Engineer: The starting design is a 93-residue minibinder against an aldo/keto reductase domain oxidoreductase from Leptospira interrogans.

Target: MEDQLEYSLKRLGLETVDVFLLHNPEYFLMDREKHNVPKEKATEQYYERIKSSFRFLEQKRKEGKILYYGVSSNTFSENPEKYTSTSLIKILKIAKEVQSKLGLEESGFAVVQFPGNLLESGFLDPKFEGKI

Starting binder: ESLLERLMRALEELEAGEPAAIEIEDGRLRIRVRPRGPRERSFVLQLDIYDPETGEEQRMFKLLPRRDRERLRRQLEEVAEFVEELAEFLARQ

Computed backbone of the complex, before any changes:
């Protein structure tokens, strides 16, 4: 898995520079499920933890300690009704909310990894960013 | 021995051509370092932090200068500081 992520980043033209990933954050939900936490409460806790993490990471990005961050999840493609499902749409909304609240011109959120090591990184493509 | 000292020593072994990669484990922390390629001027550091209570994992990739010892040490100091700050953040979350 580790080699696959690095290989995927390289294949997409990303030079592995200071990228921080929340890797399989849905394990939190798996733990909540084992402890019989109601799904609605666990889902609220899940996305609040992601939002809190994005705020922390944006602060570290401002300090120059990371350049980009993202989320890798095996449950992006799961049925949304499943307890352990991860909503990419909610994560993108959270990144936008954090950017707006912190007054940032650009979000540091730039990497998503799907099951099967499919990465989406259009936000990081240097060819497009080189025009700015 | 501090994390910084362990990392510096591991990178010296890589520079001497001993192993193809170095792995360091320290509790919740796993760090893997390797040359980016035989002729590349960088190392790739992968850092994984694992929360045994929830199973959550954080993962960072950082490109490190291979031949500039002062810059390398400075960047490893930043990595060590970031790890400490991240650990504090995770403990409060």
């Amino acid at each position: 898995m580790e080699d696959q992520l690095e290989y995927s980043l390289k294949r997409l033209g990303l030079e592995t520079v200071d990228v921080f990933l929340l890797h399989n954050p849905e394990y939190f939900l798996m733990d909540r499920e084992k402890h019989n936490v109601p799904k609605e409460k666990a889902t609220e806790q899940y996305y609040e933890r992601i939002k809190s993490s994005f705020r922390f990471l944006e602060q570290k990005r401002k300090e120059g300690k990371i350049l980009y961050y993202g989320v890798s999840s095996n449950t992006f493609s799961e049925n949304p009704e499943k307890y352990t499902s991860t909503s990419l749409i909610k994560i993108l909304k959270i990144a936008k909310e954090v950017q707006s609240k912190l007054g940032l011109e650009e979000s540091g959120f730039a990497v998503v990894q799907f099951p099967g090591n499919l990465l989406e990184s259009g936000f990081l493509d240097p060819k497009f960013e080189g025009k700015i | 021995e501090s994390l910084l000292e362990r990392l510096m020593r591991a990178l010296e072994e890589l520079e001497a051509g001993e192993p193809a990669a170095i792995e360091i484990e320290d509790g919740r922390l796993r760090i893997r370092v390797r040359p980016r390629g035989p002729r590349e001027r960088s190392f790739v550091l992968q850092l994984d932090i694992y929360d045994p209570e929830t199973g959550e994992e954080q993962r960072m990739f950082k490109l490190l200068p291979r031949r500039d010892r002062e810059r390398l040490r400075r960047q490893l100091e930043e990595v060590a500081e970031f790890v400490e700050e991240l650990a504090e953040f995770l403990a409060r979350q």

How does it sit?

Analyst: Its fourth strand pairs backbone to backbone with the target strand from Val19 to His23, while its second helix covers target Phe20 and Phe56. These structures, and every verdict on whether binding rises, falls or holds, come from computation rather than measurement.

Engineer: What does Glu85Met + Leu86Arg do to the binder?

Analyst: Glu85 forms salt bridges with target Lys60 and Lys65, and Leu86 rests on target Phe20 and Phe56. The design scores far below the parent, with no reliable placement. It probably suffers from losing charge pairs while pushing a charge into a hydrophobic patch.

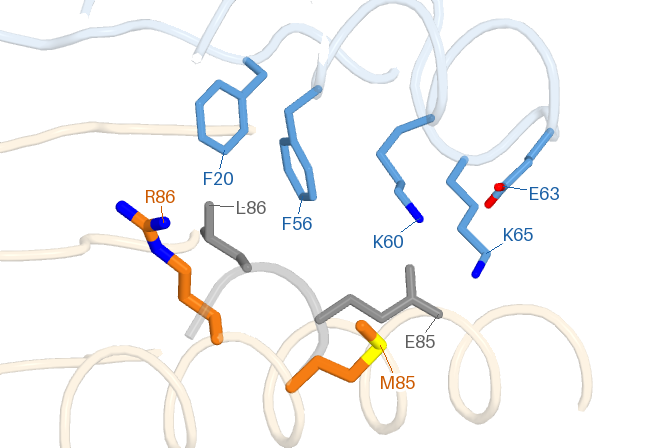
Glu85Met + Leu86Arg overlaid on the parent's pose near target Phe20, Phe56, Lys60 and Lys65, with old side chains gray, new ones orange and target residues blue. Throughout, dashed lines are the polar contacts of just the one model drawn; the text follows the consensus of the predictions, so the two can differ.

Engineer: And Val44Tyr + Gln93Asp?

Analyst: Val44 grazes target Glu6, while Gln93 hydrogen-bonds to target Ser53 and the backbone of Arg49. The pair is predicted to be very harmful, leaving the pose uncertain. Aspartate is shorter and cannot donate glutamine's hydrogen bonds, though tyrosine's bulk could also matter.

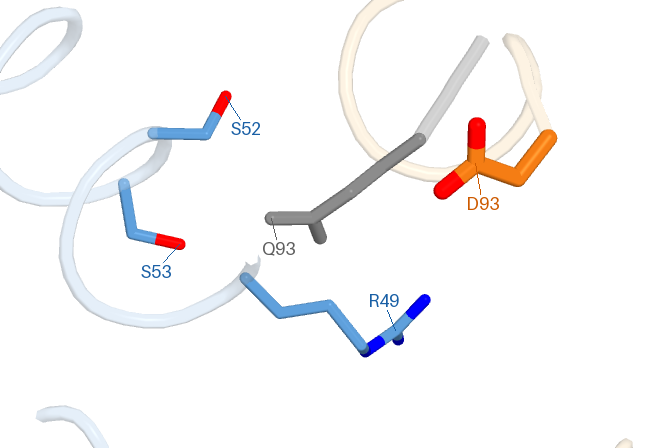
Gln93Asp overlaid on the parent's pose beside target Arg49, Ser52 and Ser53.

Engineer: What about Arg59Gln + Lys62Ser?

Analyst: Arg59 pairs with target Leu21 through its backbone and hydrogen-bonds to His23; Lys62 forms a salt bridge with target Asp18. This scores far below the parent and finds no convincing position. Leaving Asp18 without a positive partner may be the cost.

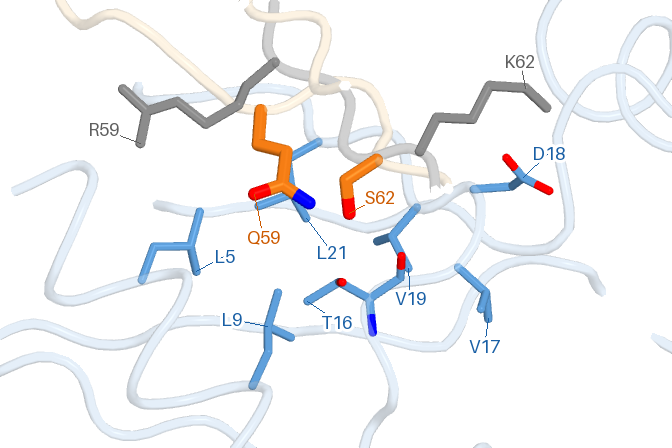
Arg59Gln + Lys62Ser overlaid on the parent's pose along target Asp18, Val19 and Leu21.

Engineer: How does Leu63Ile + Leu86Ala fare?

Analyst: Leu63 touches target Val17, and Leu86 covers target Phe20 and Phe56. The design lands far below the parent, its placement unresolved. Alanine would probably leave a hollow against the aromatic rings, although the isoleucine's effect cannot be separated.

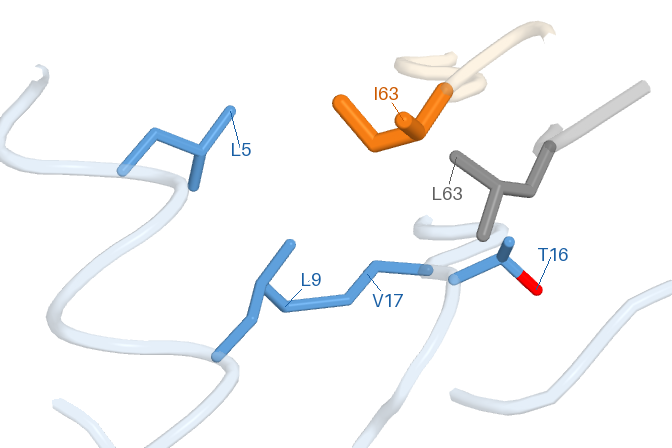
Leu63Ile near target Thr16 and Val17.

Engineer: And Leu86Gln + Phe89Ile?

Analyst: Beside Leu86 and its aromatic partners, Phe89 lies against target Ser52, Ser53 and Phe56. These swaps are predicted to be strongly harmful, and no dependable pose emerges. A polar amide and the loss of a broad ring plausibly spoil the helix's hydrophobic face.

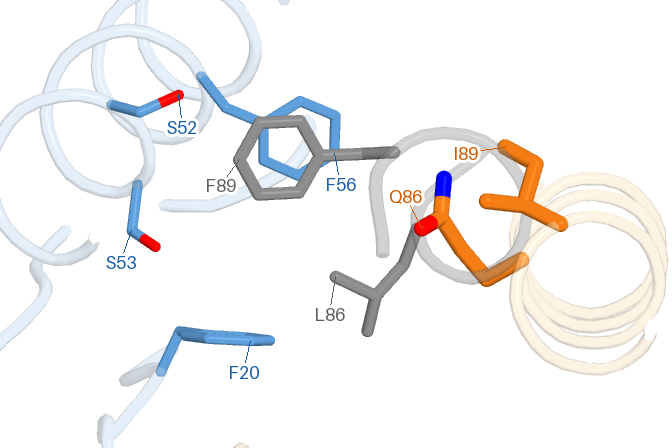
Leu86Gln + Phe89Ile overlaid on the parent's pose by target Phe20, Ser52, Ser53 and Phe56.

Engineer: What happens with Asp48Phe + Glu56Arg?

Analyst: Asp48 has no lasting target contact; Glu56 touches target Phe28 and forms a salt bridge with Arg49. The design scores far below the parent. The new phenylalanine only brushes target Glu2, and the arginine leans on target Tyr27. The salt bridge disappears, as does a backbone hydrogen bond from binder Glu57 to target His23, so charge reversal may unsettle this end of the strand.

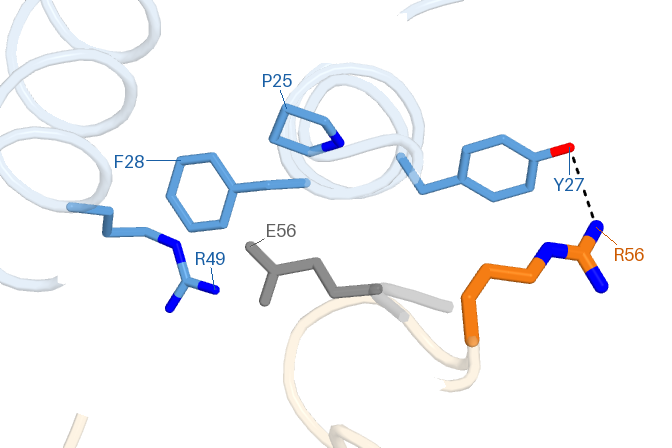
Glu56Arg among target Tyr27, Phe28 and Arg49.

Engineer: What of Arg36His + Gln58Glu + Phe89Arg?

Analyst: Arg36 skims target Glu15, Gln58 touches target Phe20, and Phe89 meets the target helix around Phe56. Together the swaps are predicted to be very harmful, with no trustworthy pose. Putting charges beside both target rings is a plausible cause.

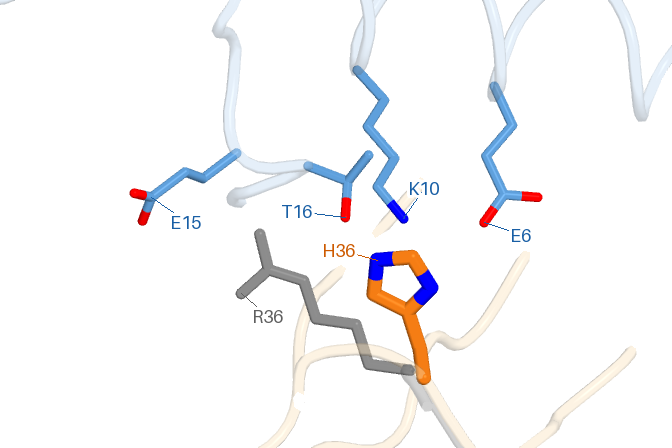
Arg36His overlaid on the parent's pose near target Glu6, Lys10 and Glu15.

Engineer: And Arg59Gln + Gln75Arg?

Analyst: Arg59 contacts target Leu21 and His23, whereas Gln75 holds nothing steadily on the target. This scores above the parent and replaces it. Gln59 keeps the backbone pairing and still touches His23, without the hydrogen bond to it. Arg75 adds a salt bridge to target Asp18, and binder Lys62 gains a hydrogen bond to the backbone of target Lys65. The added charge pair may explain the gain, and the earlier loss with Arg59Gln now points toward Lys62Ser.

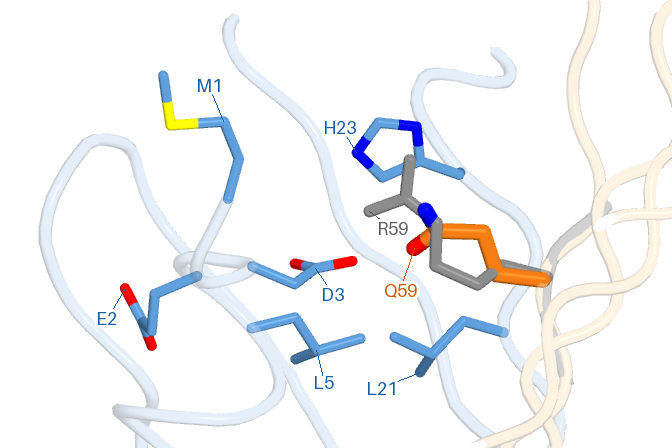
Arg59Gln near target Glu2, Leu5, Leu21 and His23.

Engineer: On that parent, what does Glu81Lys + Glu85Ala + Leu86Phe do?

Analyst: Both glutamates pair with target Lys65, Glu85 also reaches target Lys60 and Phe56, and Leu86 sits on the aromatic patch. The result falls far below the parent, without a settled pose. An acidic face becomes positive opposite lysines, which likely repels them, and phenylalanine may overfill leucine's space.

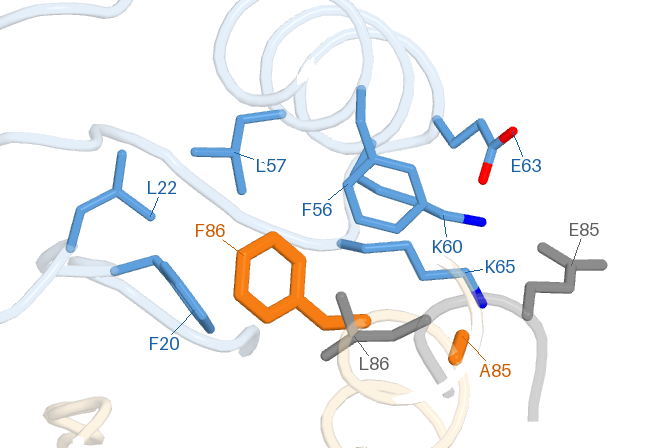
Glu85Ala + Leu86Phe facing target Phe20, Phe56, Lys60 and Lys65.

Engineer: How about Phe61Leu + Glu85Lys + Gln93His?

Analyst: Phe61 touches target Leu5 and pairs with the backbone of Val19. Glu85 holds the target lysines, and Gln93 bonds to target Arg49 and Ser53. The combination is predicted to be severely harmful, and its placement is unclear. Lysine facing lysines is a natural suspect, though any of the swaps could contribute.

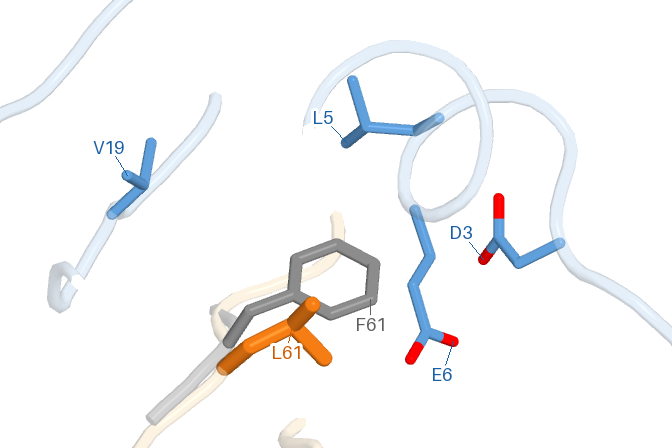
Phe61Leu overlaid on the parent's pose by target Leu5, Glu6 and Val19.

Engineer: And Phe61His + Pro65Phe?

Analyst: Phe61 meets target Leu5 and Val19, while Pro65 has no stable target partner. The design scores far below the parent. The binder shifts, bringing His61 against target Phe20 and Leu22, with the new phenylalanine grazing target Val17 and Asp18. Salt bridges to target Glu6 from binder Arg34 and to target Arg49 from binder Glu56 break, though binder Arg36 picks up Glu6. Losing proline's backbone constraint might let the strand slip.

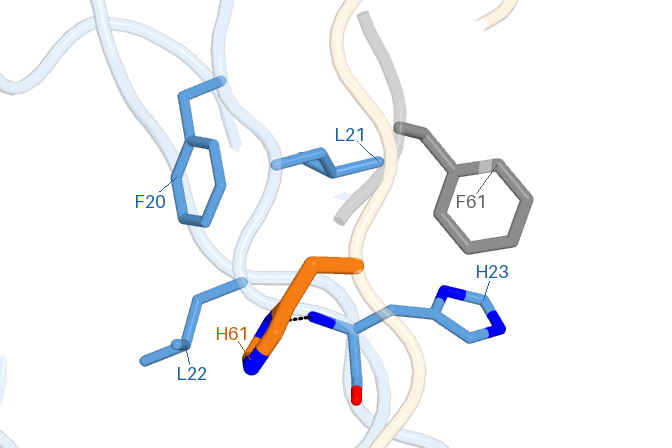
Phe61His, with the parent overlaid on the new pose, beside target Phe20, Leu22 and His23.

Engineer: What comes of Glu56Lys + Glu85Ser?

Analyst: These glutamates pair with target Arg49 and with target Lys60 and Lys65, respectively. Replacing them is predicted to be very harmful. The pose moves, the lysine rests on target Tyr27, and binder Glu57 loses its hydrogen bonds to target His23. Ser85 hydrogen-bonds to target Lys60, but a neutral hydroxyl is probably a poor substitute for a salt bridge.

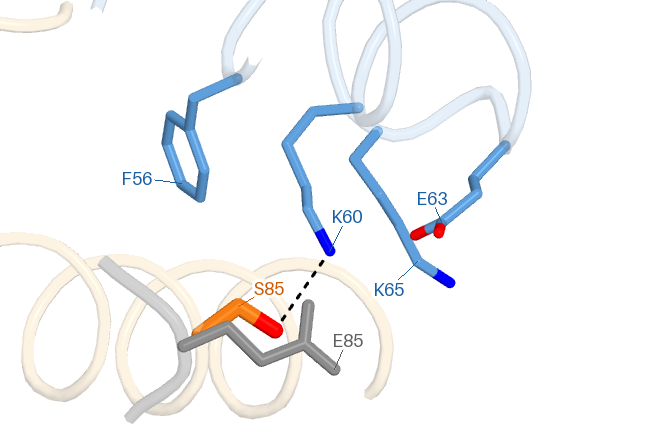
Glu85Ser near target Phe56, Lys60, Glu63 and Lys65.

Engineer: What about Asp51Arg + Phe61His + Leu63Arg?

Analyst: Asp51 makes no regular target contact, and Phe61 meets target Leu5 and Val19. In this parent, Leu63 touches target Thr16 and hydrogen-bonds through its backbone to Asp18. The design scores above the parent, and all three swaps carry forward. His61 and Arg63 preserve those contacts, Arg51 stays unengaged, and binder Arg34 switches from target Glu6 to Glu2. The contacts do not explain the gain, but histidine can evidently fit at 61.

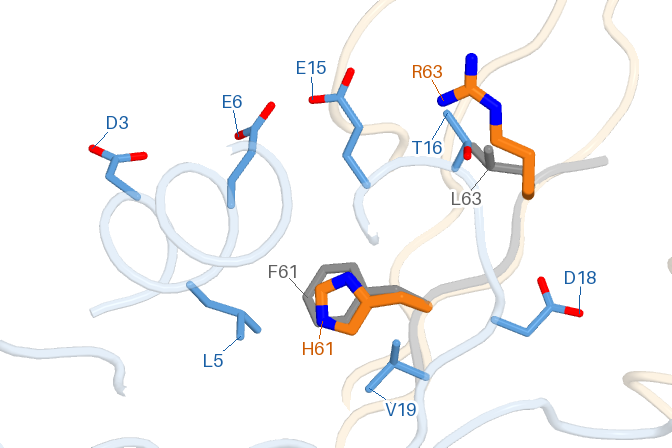
Phe61His + Leu63Arg alongside target Leu5, Thr16, Asp18 and Val19.

Engineer: And Pro65Phe + Leu86Val?

Analyst: Pro65 has no steady hold on the target, and Leu86 lies on target Phe20 and Phe56. This comes out far below the parent. The new phenylalanine finds no partner, and valine still touches both rings. However, binder Phe82 loses target Phe56, and binder Arg63 loses its bond to target Asp18. Shorter, beta-branched valine may suit the helix poorly, but the proline swap could share responsibility.

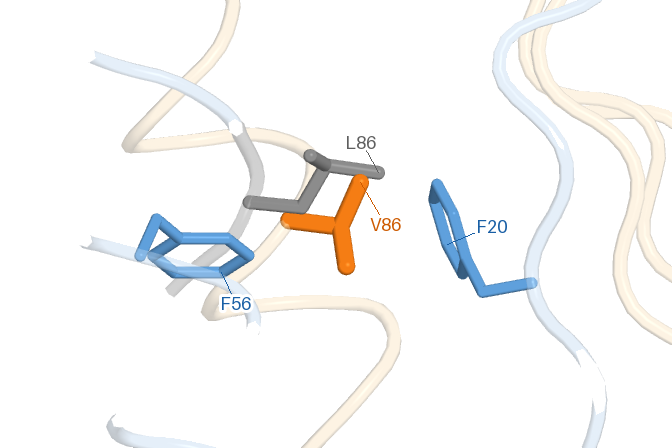
Leu86Val against target Phe20 and Phe56.

Engineer: How does Glu56Ser + Arg63Asn + Phe89Thr do?

Analyst: Glu56 pairs with target Arg49, Arg63 contacts target Thr16 and Asp18, and Phe89 covers target Ser52, Ser53 and Phe56. The set is predicted to be highly harmful, and the binder cannot be placed with confidence. Giving up a salt bridge and a large ring together probably removes too much support.

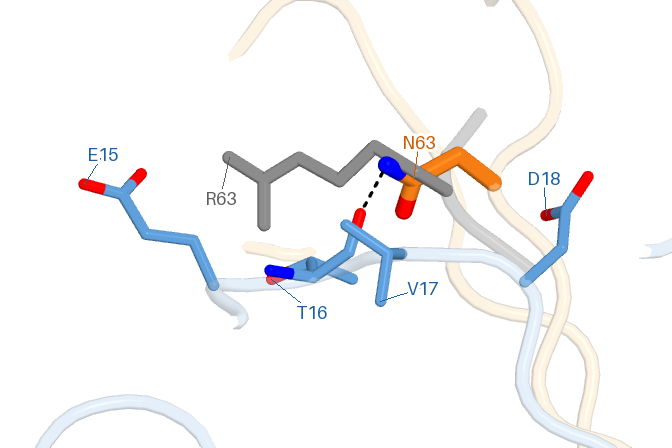
Arg63Asn near target Glu15, Thr16, Val17 and Asp18.

Engineer: What of Lys62Met + Phe82Ala + Gln93Lys?

Analyst: Lys62 engages target Asp18 and the backbone of Lys65. Phe82 nestles among target Phe20, Phe56, Lys60 and Ile66, and Gln93 bonds to target Arg49 and Ser53. The design scores far below the parent, with its pose in doubt. Alanine likely empties a hydrophobic pocket, while the new lysine brings positive charge near Arg49.

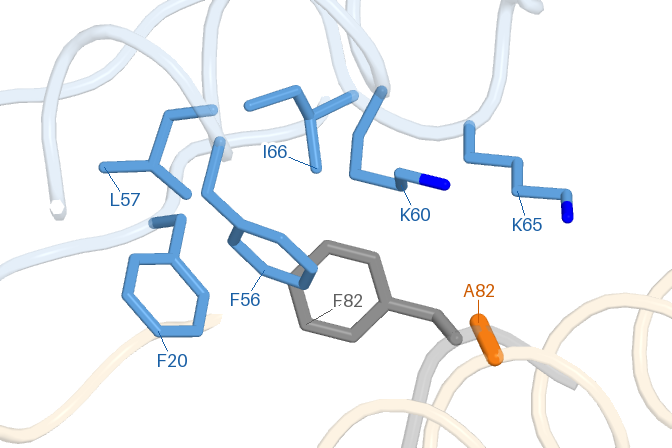
Phe82Ala overlaid on the parent's pose among target Phe20, Phe56, Leu57 and Ile66.

Engineer: And Gln58Ala + Lys62Val?

Analyst: Gln58 touches target Phe20 and Leu22, and Lys62 holds target Asp18 and the backbone of Lys65. The pair is predicted to be helpful and becomes the parent. Ala58 retains Phe20, while Val62 only brushes Asp18. Binder Arg75, already paired with Asp18, takes over the bond to Lys65's backbone. That may make the lysine dispensable, unlike when Lys62Ser was tried without Arg75. Valine also suits strands, though neither swap is isolated.

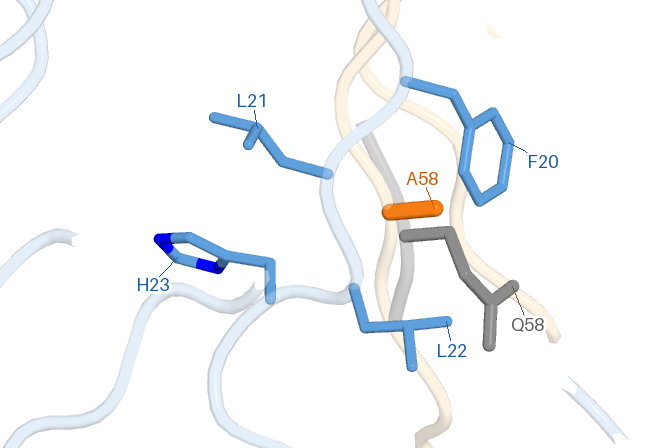
Gln58Ala beside target Phe20, Leu22 and His23.

Engineer: What does Pro38Ala + Pro65Phe do?

Analyst: Neither proline contacts the target consistently. The design scores below the parent. Neither replacement gains a contact, so the interface offers no explanation; the prolines may help hold the binder's shape.

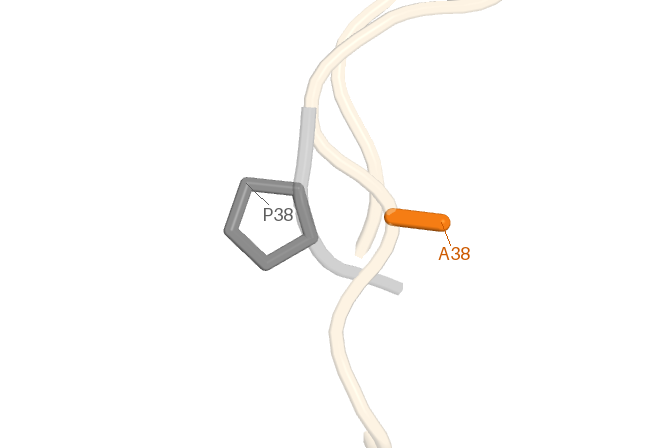
Pro38Ala, with the parent overlaid on the new pose and no target residue close enough to draw.

Engineer: Which design is best overall?

Analyst: The one carrying Asp51Arg + Gln58Ala + Arg59Gln + Phe61His + Lys62Val + Leu63Arg + Gln75Arg. It scores far above the start, with a confidently predicted interface.

Final binder: ESLLERLMRALEELEAGEPAAIEIEDGRLRIRVRPRGPRERSFVLQLDIYRPETGEEAQMHVRLPRRDRERLRRRLEEVAEFVEELAEFLARQ

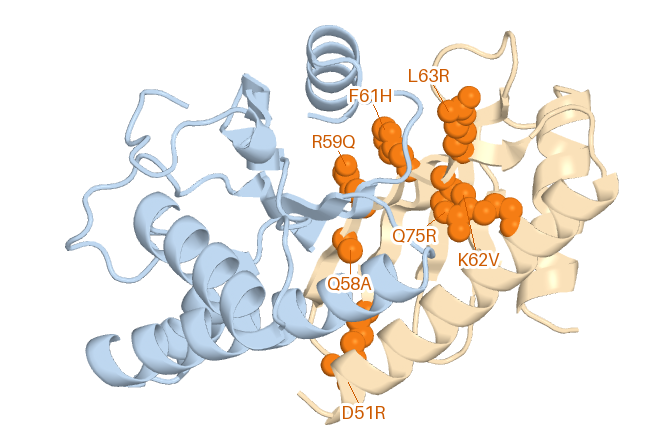
The final complex, with the target pale blue, the binder pale orange and side chains that differ from the start as orange spheres.

Engineer: What does this target want from a binder?

Analyst: The predictions favor a strand whose backbone at 57, 59 and 61 pairs with target His23, Leu21 and Val19. Side chains there have some latitude: glutamine serves at 59 and histidine at 61, with alanine at 58 and valine at 62 in between.

On the helix, they favor large hydrophobic residues, Phe82, Leu86 and Phe89, over target Phe20 and Phe56. Around that core they favor acids at 81 and 85 for target Lys65 and Lys60, an acid at 56 for target Arg49, arginine at 75 for target Asp18, and glutamine at 93 for hydrogen bonds to target Arg49 and Ser53.

They disfavor shrinking the core or making it polar, removing or reversing those acids, leaving Asp18 unpaired, and putting phenylalanine in place of binder Pro65. Every design combines swaps, so each single-position preference remains an inference.